The antibody covered a mostly polar surface of 40S ribosomal protein S12, centred on an acidic loop, a short strand and the histidine-bearing loop that follows it. Helices flanked this patch, offering a proline and charged side chains to VH, and a methionine and a tryptophan to VL. All the structures and changes in binding described here were computed, and none was checked by experiment.

Target sequence: MSDTPAEEVADVPMAEEPAAPGEPMDIMTALQLVLKKAVAHDGLARGLNESVKAIERNNALLCVMAEDCDQPDYTKLIEALCHEHNDVAMIQVTHKLQLGEWAGLCKVDSEGEARKVVGCSCVVVTDYGEETEGLNVLTEYLKTKA

Starting Fv: VH: QVQLQESGPGLVKPSETLSLTCTVSGFSVSSHSLHWVRQAPGKGLEWLGVIYYSGSTNYNTPFTSRLTISVDTSKNQFSLKLSSVTAADTAVYYCARKKDGAFHHWGQGTLVTVSS VL: EIVLTQSPDFQSVTPKEKVTITCRASQSVGRYLHWYQQKPDQSPKLLIKHVDELESGIPSRFSGSGSGTDFTLTINSLEAEDAATYYCQQSYYILVTFGQGTKLEIK

Computed backbone of the complex, before any changes:
Amino acid sequence: MSDTPAEEVADVPMAEEPAAPGEPMDIMTALQLVLKKAVAHDGLARGLNESVKAIERNNALLCVMAEDCDQPDYTKLIEALCHEHNDVAMIQVTHKLQLGEWAGLCKVDSEGEARKVVGCSCVVVTDYGEETEGLNVLTEYLKTKA
Amino acid sequence: QVQLQESGPGLVKPSETLSLTCTVSGFSVSSHSLHWVRQAPGKGLEWLGVIYYSGSTNYNTPFTSRLTISVDTSKNQFSLKLSSVTAADTAVYYCARKKDGAFHHWGQGTLVTVSS
Amino acid sequence: EIVLTQSPDFQSVTPKEKVTITCRASQSVGRYLHWYQQKPDQSPKLLIKHVDELESGIPSRFSGSGSGTDFTLTINSLEAEDAATYYCQQSYYILVTFGQGTKLEIK
């Protein structure tokens, strides 16, 4: 709980909307933004054990699994728990390292790039923080995938 | 020694369902995902979809209404069904295993021709 | 959807020359970009994963570079057996895409 430079924390309390692009936001960009907001609002359970607990407590809003997770017993458990707990929506990403980076399991260098990323097989959103364009895109996508 | 082998009819009539099987050895279908990729004659590679060890699937957007990928763990086999085929579905069909984002193992491929 | 555009579509090359093939992504894919070689009537063969990680058994004359949206496959001192079609593939997005391919022929 050491003092953090206010500029590193205060300069990015961003509810800043993305610039209106000429193209629709793709689903992976939307997911990345949603996870970023969830991290900022302490609304993200990270890792298989935290995710299971969040789902069991009915705190889960969205579950994100990495495609390269090599623990199939946990993957089956997560899927079953999501179905049993109000059909918590699930979405896949390709890489544990990609998910770890998006979930903030990394250090950010002076140029704003992630480094020393810790791979993460599963995260669960428990608080989206704010309604954003990213969340709207993601929500519509999940409706079409069933 | 991971091995993948596609099998199924080489000729399918228009409007019918293309059905293929991928038989795997050297790994369990319950512990890895499997992908289907196709290649029309003289054309590039087109990813069709994936089935995960959980049974969940993801399909490429143009195929979401026509494609079904399934698994039979007792036979160590994956299946592909593509409904309402046309001549545009004529291609070599591959099953492939993805690891770390890349396709390390491919079947030999099987040509399916859609023709009257 | 992430579109991968390769250049050139086709190249006729002389043995021993250096060959460069490019792949441009419609949006950043970070380092999640891979290269394949496909010879006639064969399955694709993984050459390089994650931009520059050479697969076991692939000759060191093959190399890769780039990041984000612009990637390059290089063959230093082309051999006759390198006549093939080359594809890039991204794994940044769960929906996989491939480049349209680059065919190399030997003069």

Residues are numbered sequentially along each chain, without an antibody numbering scheme. In the starting model, VH Y52 and VH K98 converged on target E67, while VH Y53 and VH S54 reached the helix bearing target P72 and E79. VL Y32 and CDR-L3 covered target T94, H95 and Q98, with CDR-L3 extending to target M28 and W102.

The first swap, VL I94A, shortened a CDR-L3 isoleucine that lay against target E67, Q92, V93 and T94. It was predicted to be very harmful, and the start remained the working design. The variant could not be placed reliably on the target. Alanine probably offered too little bulk or conformational restraint to keep this part of the loop seated.

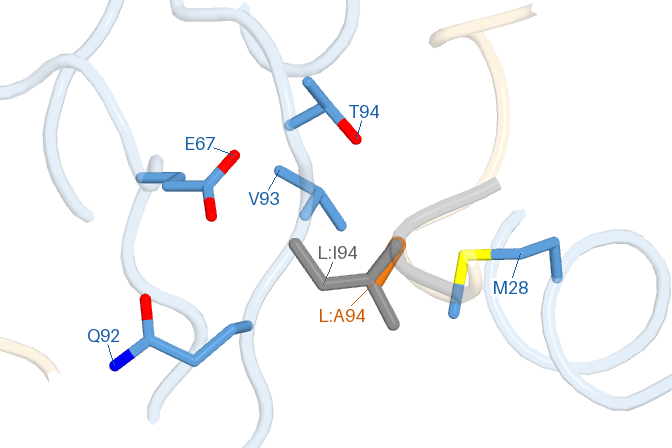
VL I94A overlaid on the earlier pose, with the old side chain in gray, the new one in orange and target M28, E67, Q92, V93 and T94 in blue. Each close-up shows one of several predicted models, with close polar atoms joined by dashes; the description keeps to bonds found in a majority of the models.

VH G101Y put an aromatic ring on a CDR-H3 glycine that only grazed target T94 and H95. The result was a large predicted loss, with no dependable model of the complex. Light contact need not mean spare room: the glycine may have allowed a close approach, or a backbone turn that other residues adopt poorly.

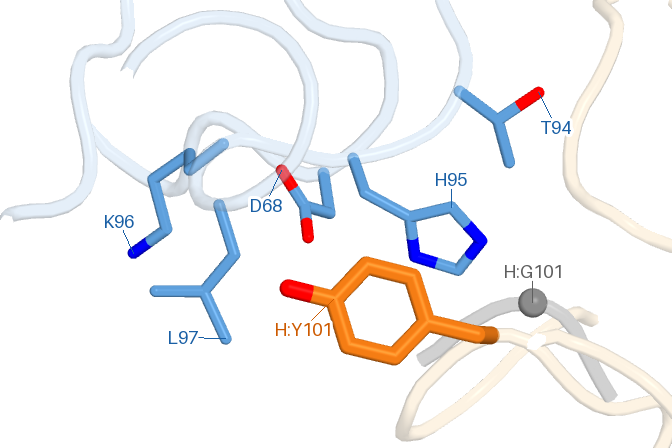
VH G101Y superimposed on the earlier pose, near target D68, T94, H95, K96 and L97.

In CDR-L3, VL S91L replaced a serine that made backbone hydrogen bonds with target T94 and H95 and a side-chain hydrogen bond to that histidine. Predicted affinity was far lower, and the binding mode became uncertain. Leucine has no hydroxyl, and its bulk may also have pushed the loop too far away to preserve the backbone bonds.

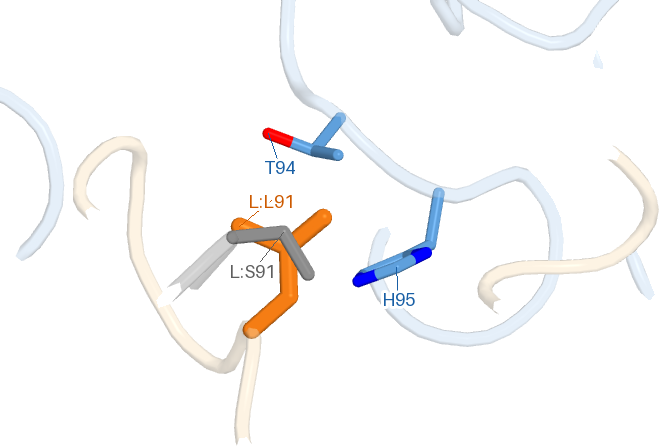
VL S91L beside target T94 and H95.

VH Y53N exchanged a CDR-H2 tyrosine resting on target P72 for a smaller amide. This was predicted to strengthen binding and entered the working design. The asparagine kept the proline contact and added a hydrogen bond to target T75. Elsewhere, VH S33 and VH H35 both gained hydrogen bonds to target E67, suggesting that the shorter side chain let VH settle more closely around that glutamate.

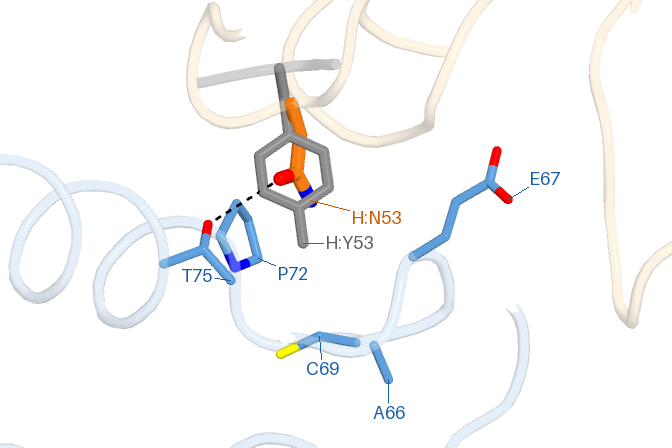
VH Y53N among target A66, E67, C69, P72 and T75.

Next door, VH Y52D placed an aspartate where a tyrosine ring had leaned on target E67 and Q92. It was predicted to weaken binding severely, and no convincing complex emerged. Loss of the ring's broad packing surface was a likely cause, perhaps compounded by a negative charge beside the target glutamate.

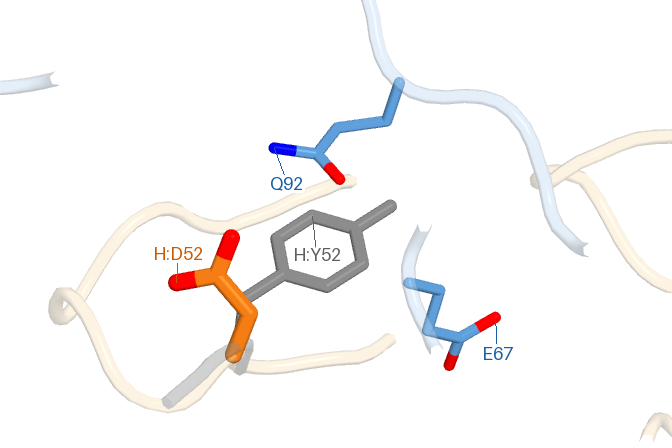
VH Y52D laid onto the earlier pose, with target E67 and Q92.

VL Y32F removed only the hydroxyl from a CDR-L1 tyrosine that touched target H95. The predicted loss was large, and the antibody no longer had a well-defined position. The contacts did not explain this, since the tyrosine showed no hydrogen bond to the target and phenylalanine retains the ring.

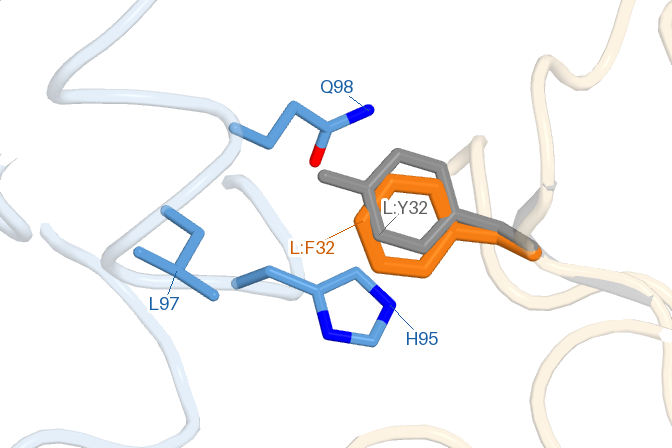
VL Y32F overlaid on the earlier pose, facing target H95, L97 and Q98.

With VL I94P, proline replaced the isoleucine that still contacted target E67, Q92, V93 and T94. Predicted affinity was higher, so the swap joined VH Y53N in the working design. The proline gave up those contacts and sat against target M28 instead. Its ring suits a nonpolar methionine and also restricts the backbone, so it may have held CDR-L3 in a favorable shape, as alanine could not.

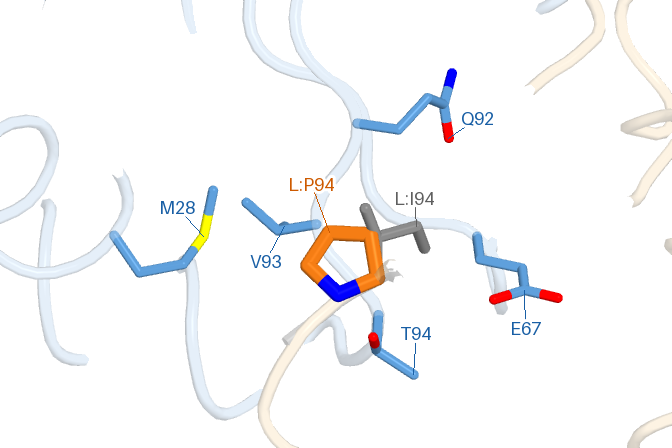
VL I94P with target M28, E67, Q92, V93 and T94.

VH Y52N substituted a neutral amide for the tyrosine lying across target E67 and Q92. This design was predicted to bind far more weakly and yielded no trustworthy pose. Because asparagine fared badly as well as aspartate, charge repulsion alone could not account for both. The missing aromatic ring was the simpler explanation.

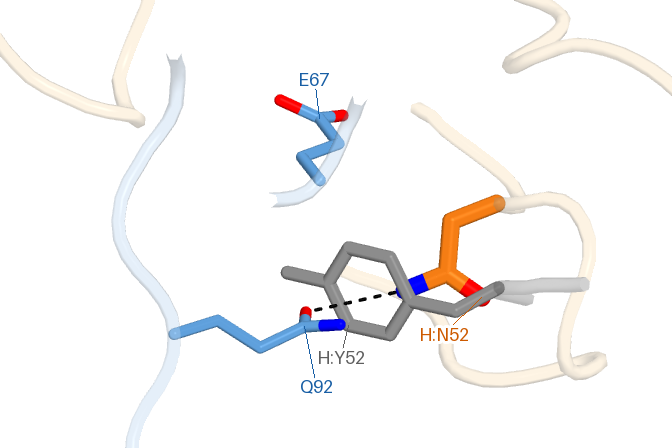
VH Y52N next to target E67 and Q92.

VH G101A added a single methyl group to the glycine that skimmed target T94 and H95. Even this was predicted to be very harmful, leaving the complex unresolved. Taken with the tyrosine swap, it suggested that the position needed glycine itself, whether for clearance or for backbone freedom.

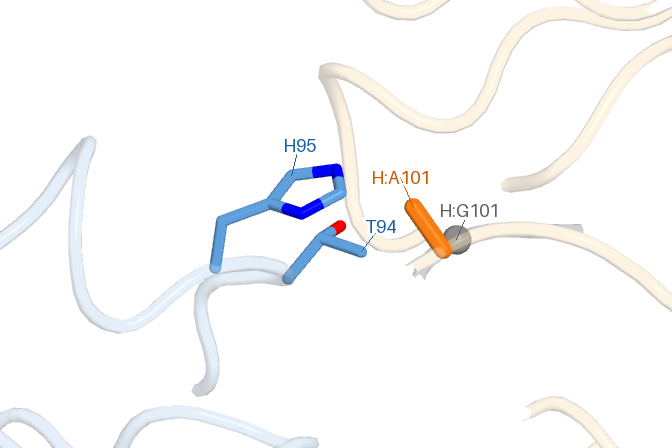
VH G101A set onto the earlier pose, beside target T94 and H95.

Also in CDR-H3, VH K98Q neutralized the lysine that lay along target E67 and formed a salt bridge with it. Predicted affinity fell sharply, and the new contacts could not be assigned with confidence. Glutamine can donate hydrogen bonds but cannot balance a charge, which probably mattered for a carboxylate so surrounded by antibody residues.

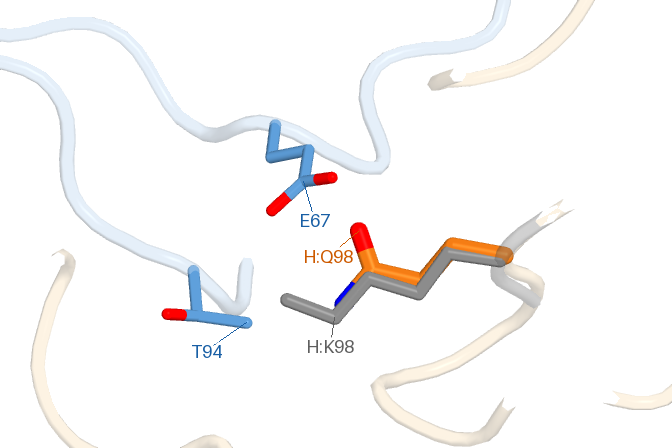
VH K98Q superimposed on the earlier pose, with target E67 and T94.

VL P94L traded the proline touching target M28 for a larger, more flexible hydrophobic residue. A large predicted loss followed, without a reliable binding mode, and proline stayed. Leucine is about as hydrophobic as the original isoleucine, so the series at this position pointed to shape and loop restraint as more important than nonpolar character alone.

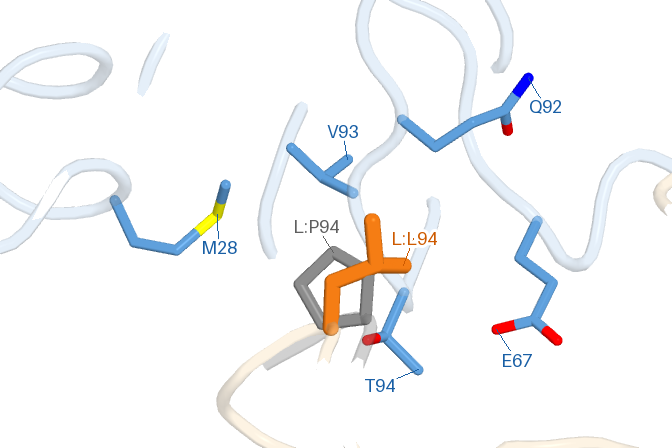
VL P94L among target M28, E67, Q92, V93 and T94.

VL Y32F was then made in the proline-containing working design, where the tyrosine contacted both target H95 and Q98. Again it was predicted to weaken binding greatly, and again no clear pose was found. Seeing this in both backgrounds strengthened the case that the hydroxyl mattered, although its role remained unexplained.

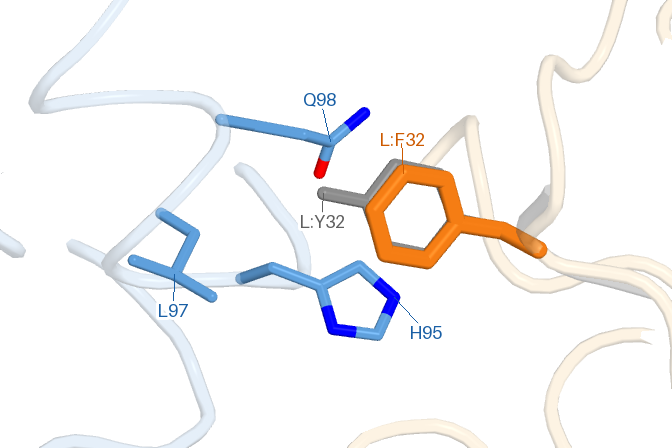
VL Y32F laid onto the earlier pose, alongside target H95, L97 and Q98.

VL Y93H introduced a smaller ring in place of a CDR-L3 tyrosine that rested against target D26 and M28. The swap was predicted to be helpful and was carried forward with VH Y53N and VL I94P. Histidine kept the methionine contact and dropped the one with the aspartate. It may have fitted more comfortably beside that acidic residue, but no new bond appeared to account for the gain.

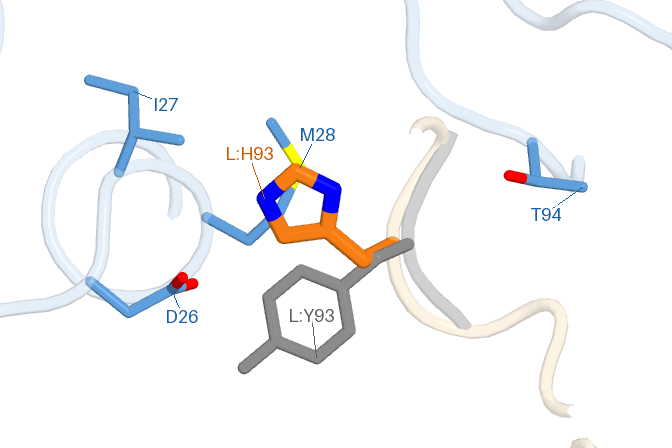
VL Y93H near target D26, I27, M28 and T94.

VL Y92G stripped the side chain from a tyrosine that met target W102 and made a backbone hydrogen bond with target Q98. Predicted affinity was lower, and the tyrosine was retained. The backbone bond survived, but the tryptophan contact disappeared. Lost aromatic packing was the likely cost, possibly along with a looser CDR-L3.

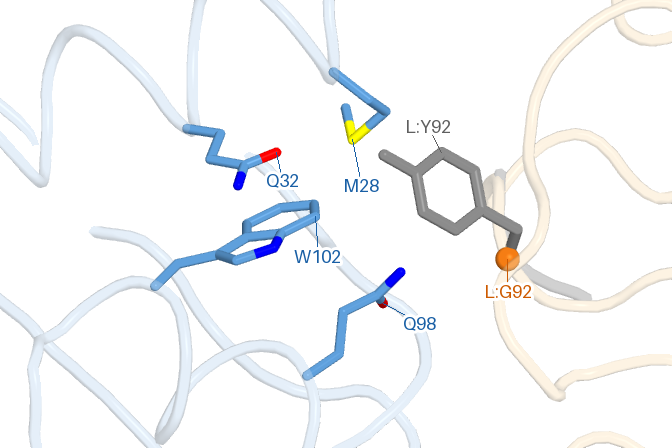
VL Y92G with target M28, Q32, Q98 and W102.

Back in CDR-H2, VH S54E put a longer, acidic side chain where serine had touched target T75. It was predicted to be harmless but brought no clear benefit, so the working design stood. The glutamate reached target K76 and E79 and hydrogen-bonded to target Q92. However, its charge lay close to that of target E79, which lost its hydrogen bond with VH S56, and these effects plausibly cancelled the new contacts.

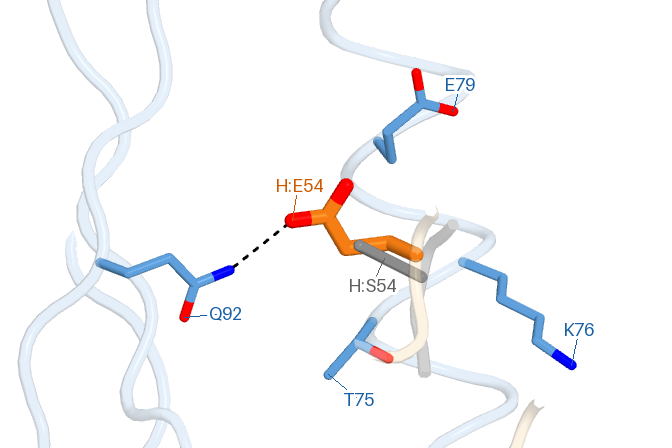
VH S54E beside target T75, K76, E79 and Q92.

VH S33R brought arginine into CDR-H1, replacing a serine that touched and hydrogen-bonded to target E67. The predicted loss was large. Arginine still contacted the glutamate but bonded to its backbone. Although VH Y52 gained a hydrogen bond to target E67, VH H35 lost its own, and VH N53 came away from target P72 and T75. Despite its complementary charge, arginine seemed too bulky to leave the surrounding network intact.

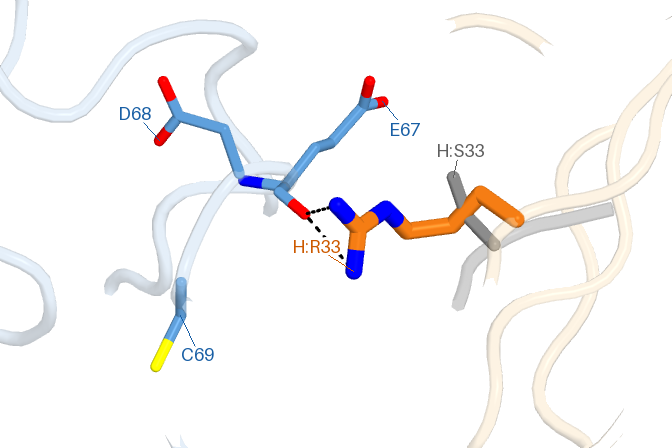
VH S33R against target E67, D68 and C69.

VH S30E lengthened a CDR-H1 serine that had only glancing contact with target P72 and K76. Predicted affinity was essentially unchanged, and the swap was not kept. The glutamate lay against target K76 and formed a salt bridge with it. At the rim of an interface, such a pair probably earns little, because water competes for both charges and two flexible side chains must be ordered.

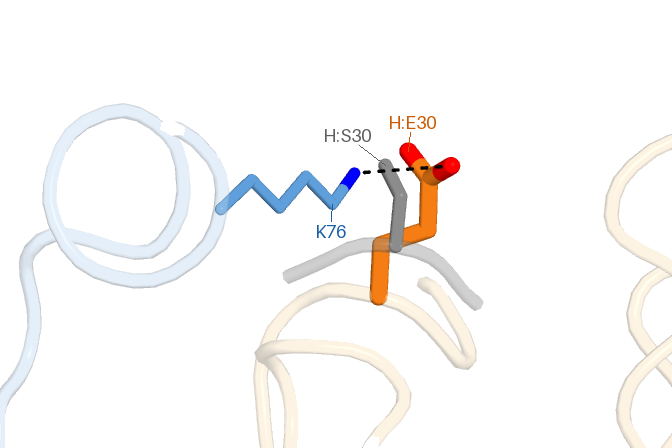
VH S30E with target K76.

The best design overall combined VH Y53N with VL Y93H/I94P. Its predicted affinity was far higher than that of the start, and its interface was modelled with confidence.

Final Fv: VH: QVQLQESGPGLVKPSETLSLTCTVSGFSVSSHSLHWVRQAPGKGLEWLGVIYNSGSTNYNTPFTSRLTISVDTSKNQFSLKLSSVTAADTAVYYCARKKDGAFHHWGQGTLVTVSS VL: EIVLTQSPDFQSVTPKEKVTITCRASQSVGRYLHWYQQKPDQSPKLLIKHVDELESGIPSRFSGSGSGTDFTLTINSLEAEDAATYYCQQSYHPLVTFGQGTKLEIK

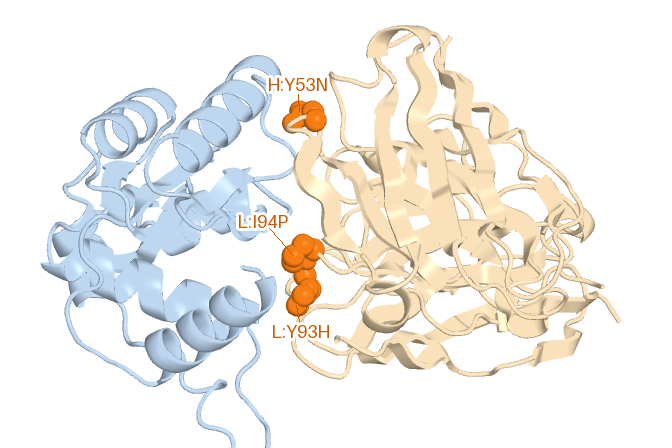
The whole final complex, with the target in pale blue, the antibody in pale orange and the side chains that differ from the start as orange spheres.

On the VH side, the predictions favored a binder that surrounded target E67 with a positive charge at VH K98, an aromatic ring at VH Y52 and compact hydrogen-bond donors at VH S33 and VH H35. A small amide at VH 53 suited target P72 and T75, and VH 101 was best left as glycine.

On the VL side, they favored serine at VL 91 and tyrosine, hydroxyl included, at VL 32 around target H95. The nonpolar flank was best served by tyrosine at VL 92 against target W102, and by histidine at VL 93 and proline at VL 94 against target M28.

The swaps to avoid, by these predictions, were those that enlarged VH S33, VH G101 or VL S91, removed the ring of VH Y52 or VL Y92, neutralized VH K98, or put alanine or leucine at VL 94. Extra glutamates near target K76 made contacts without a predicted gain, so this surface appeared to reward a close fit around target E67, H95 and M28 more than added charge at its edge.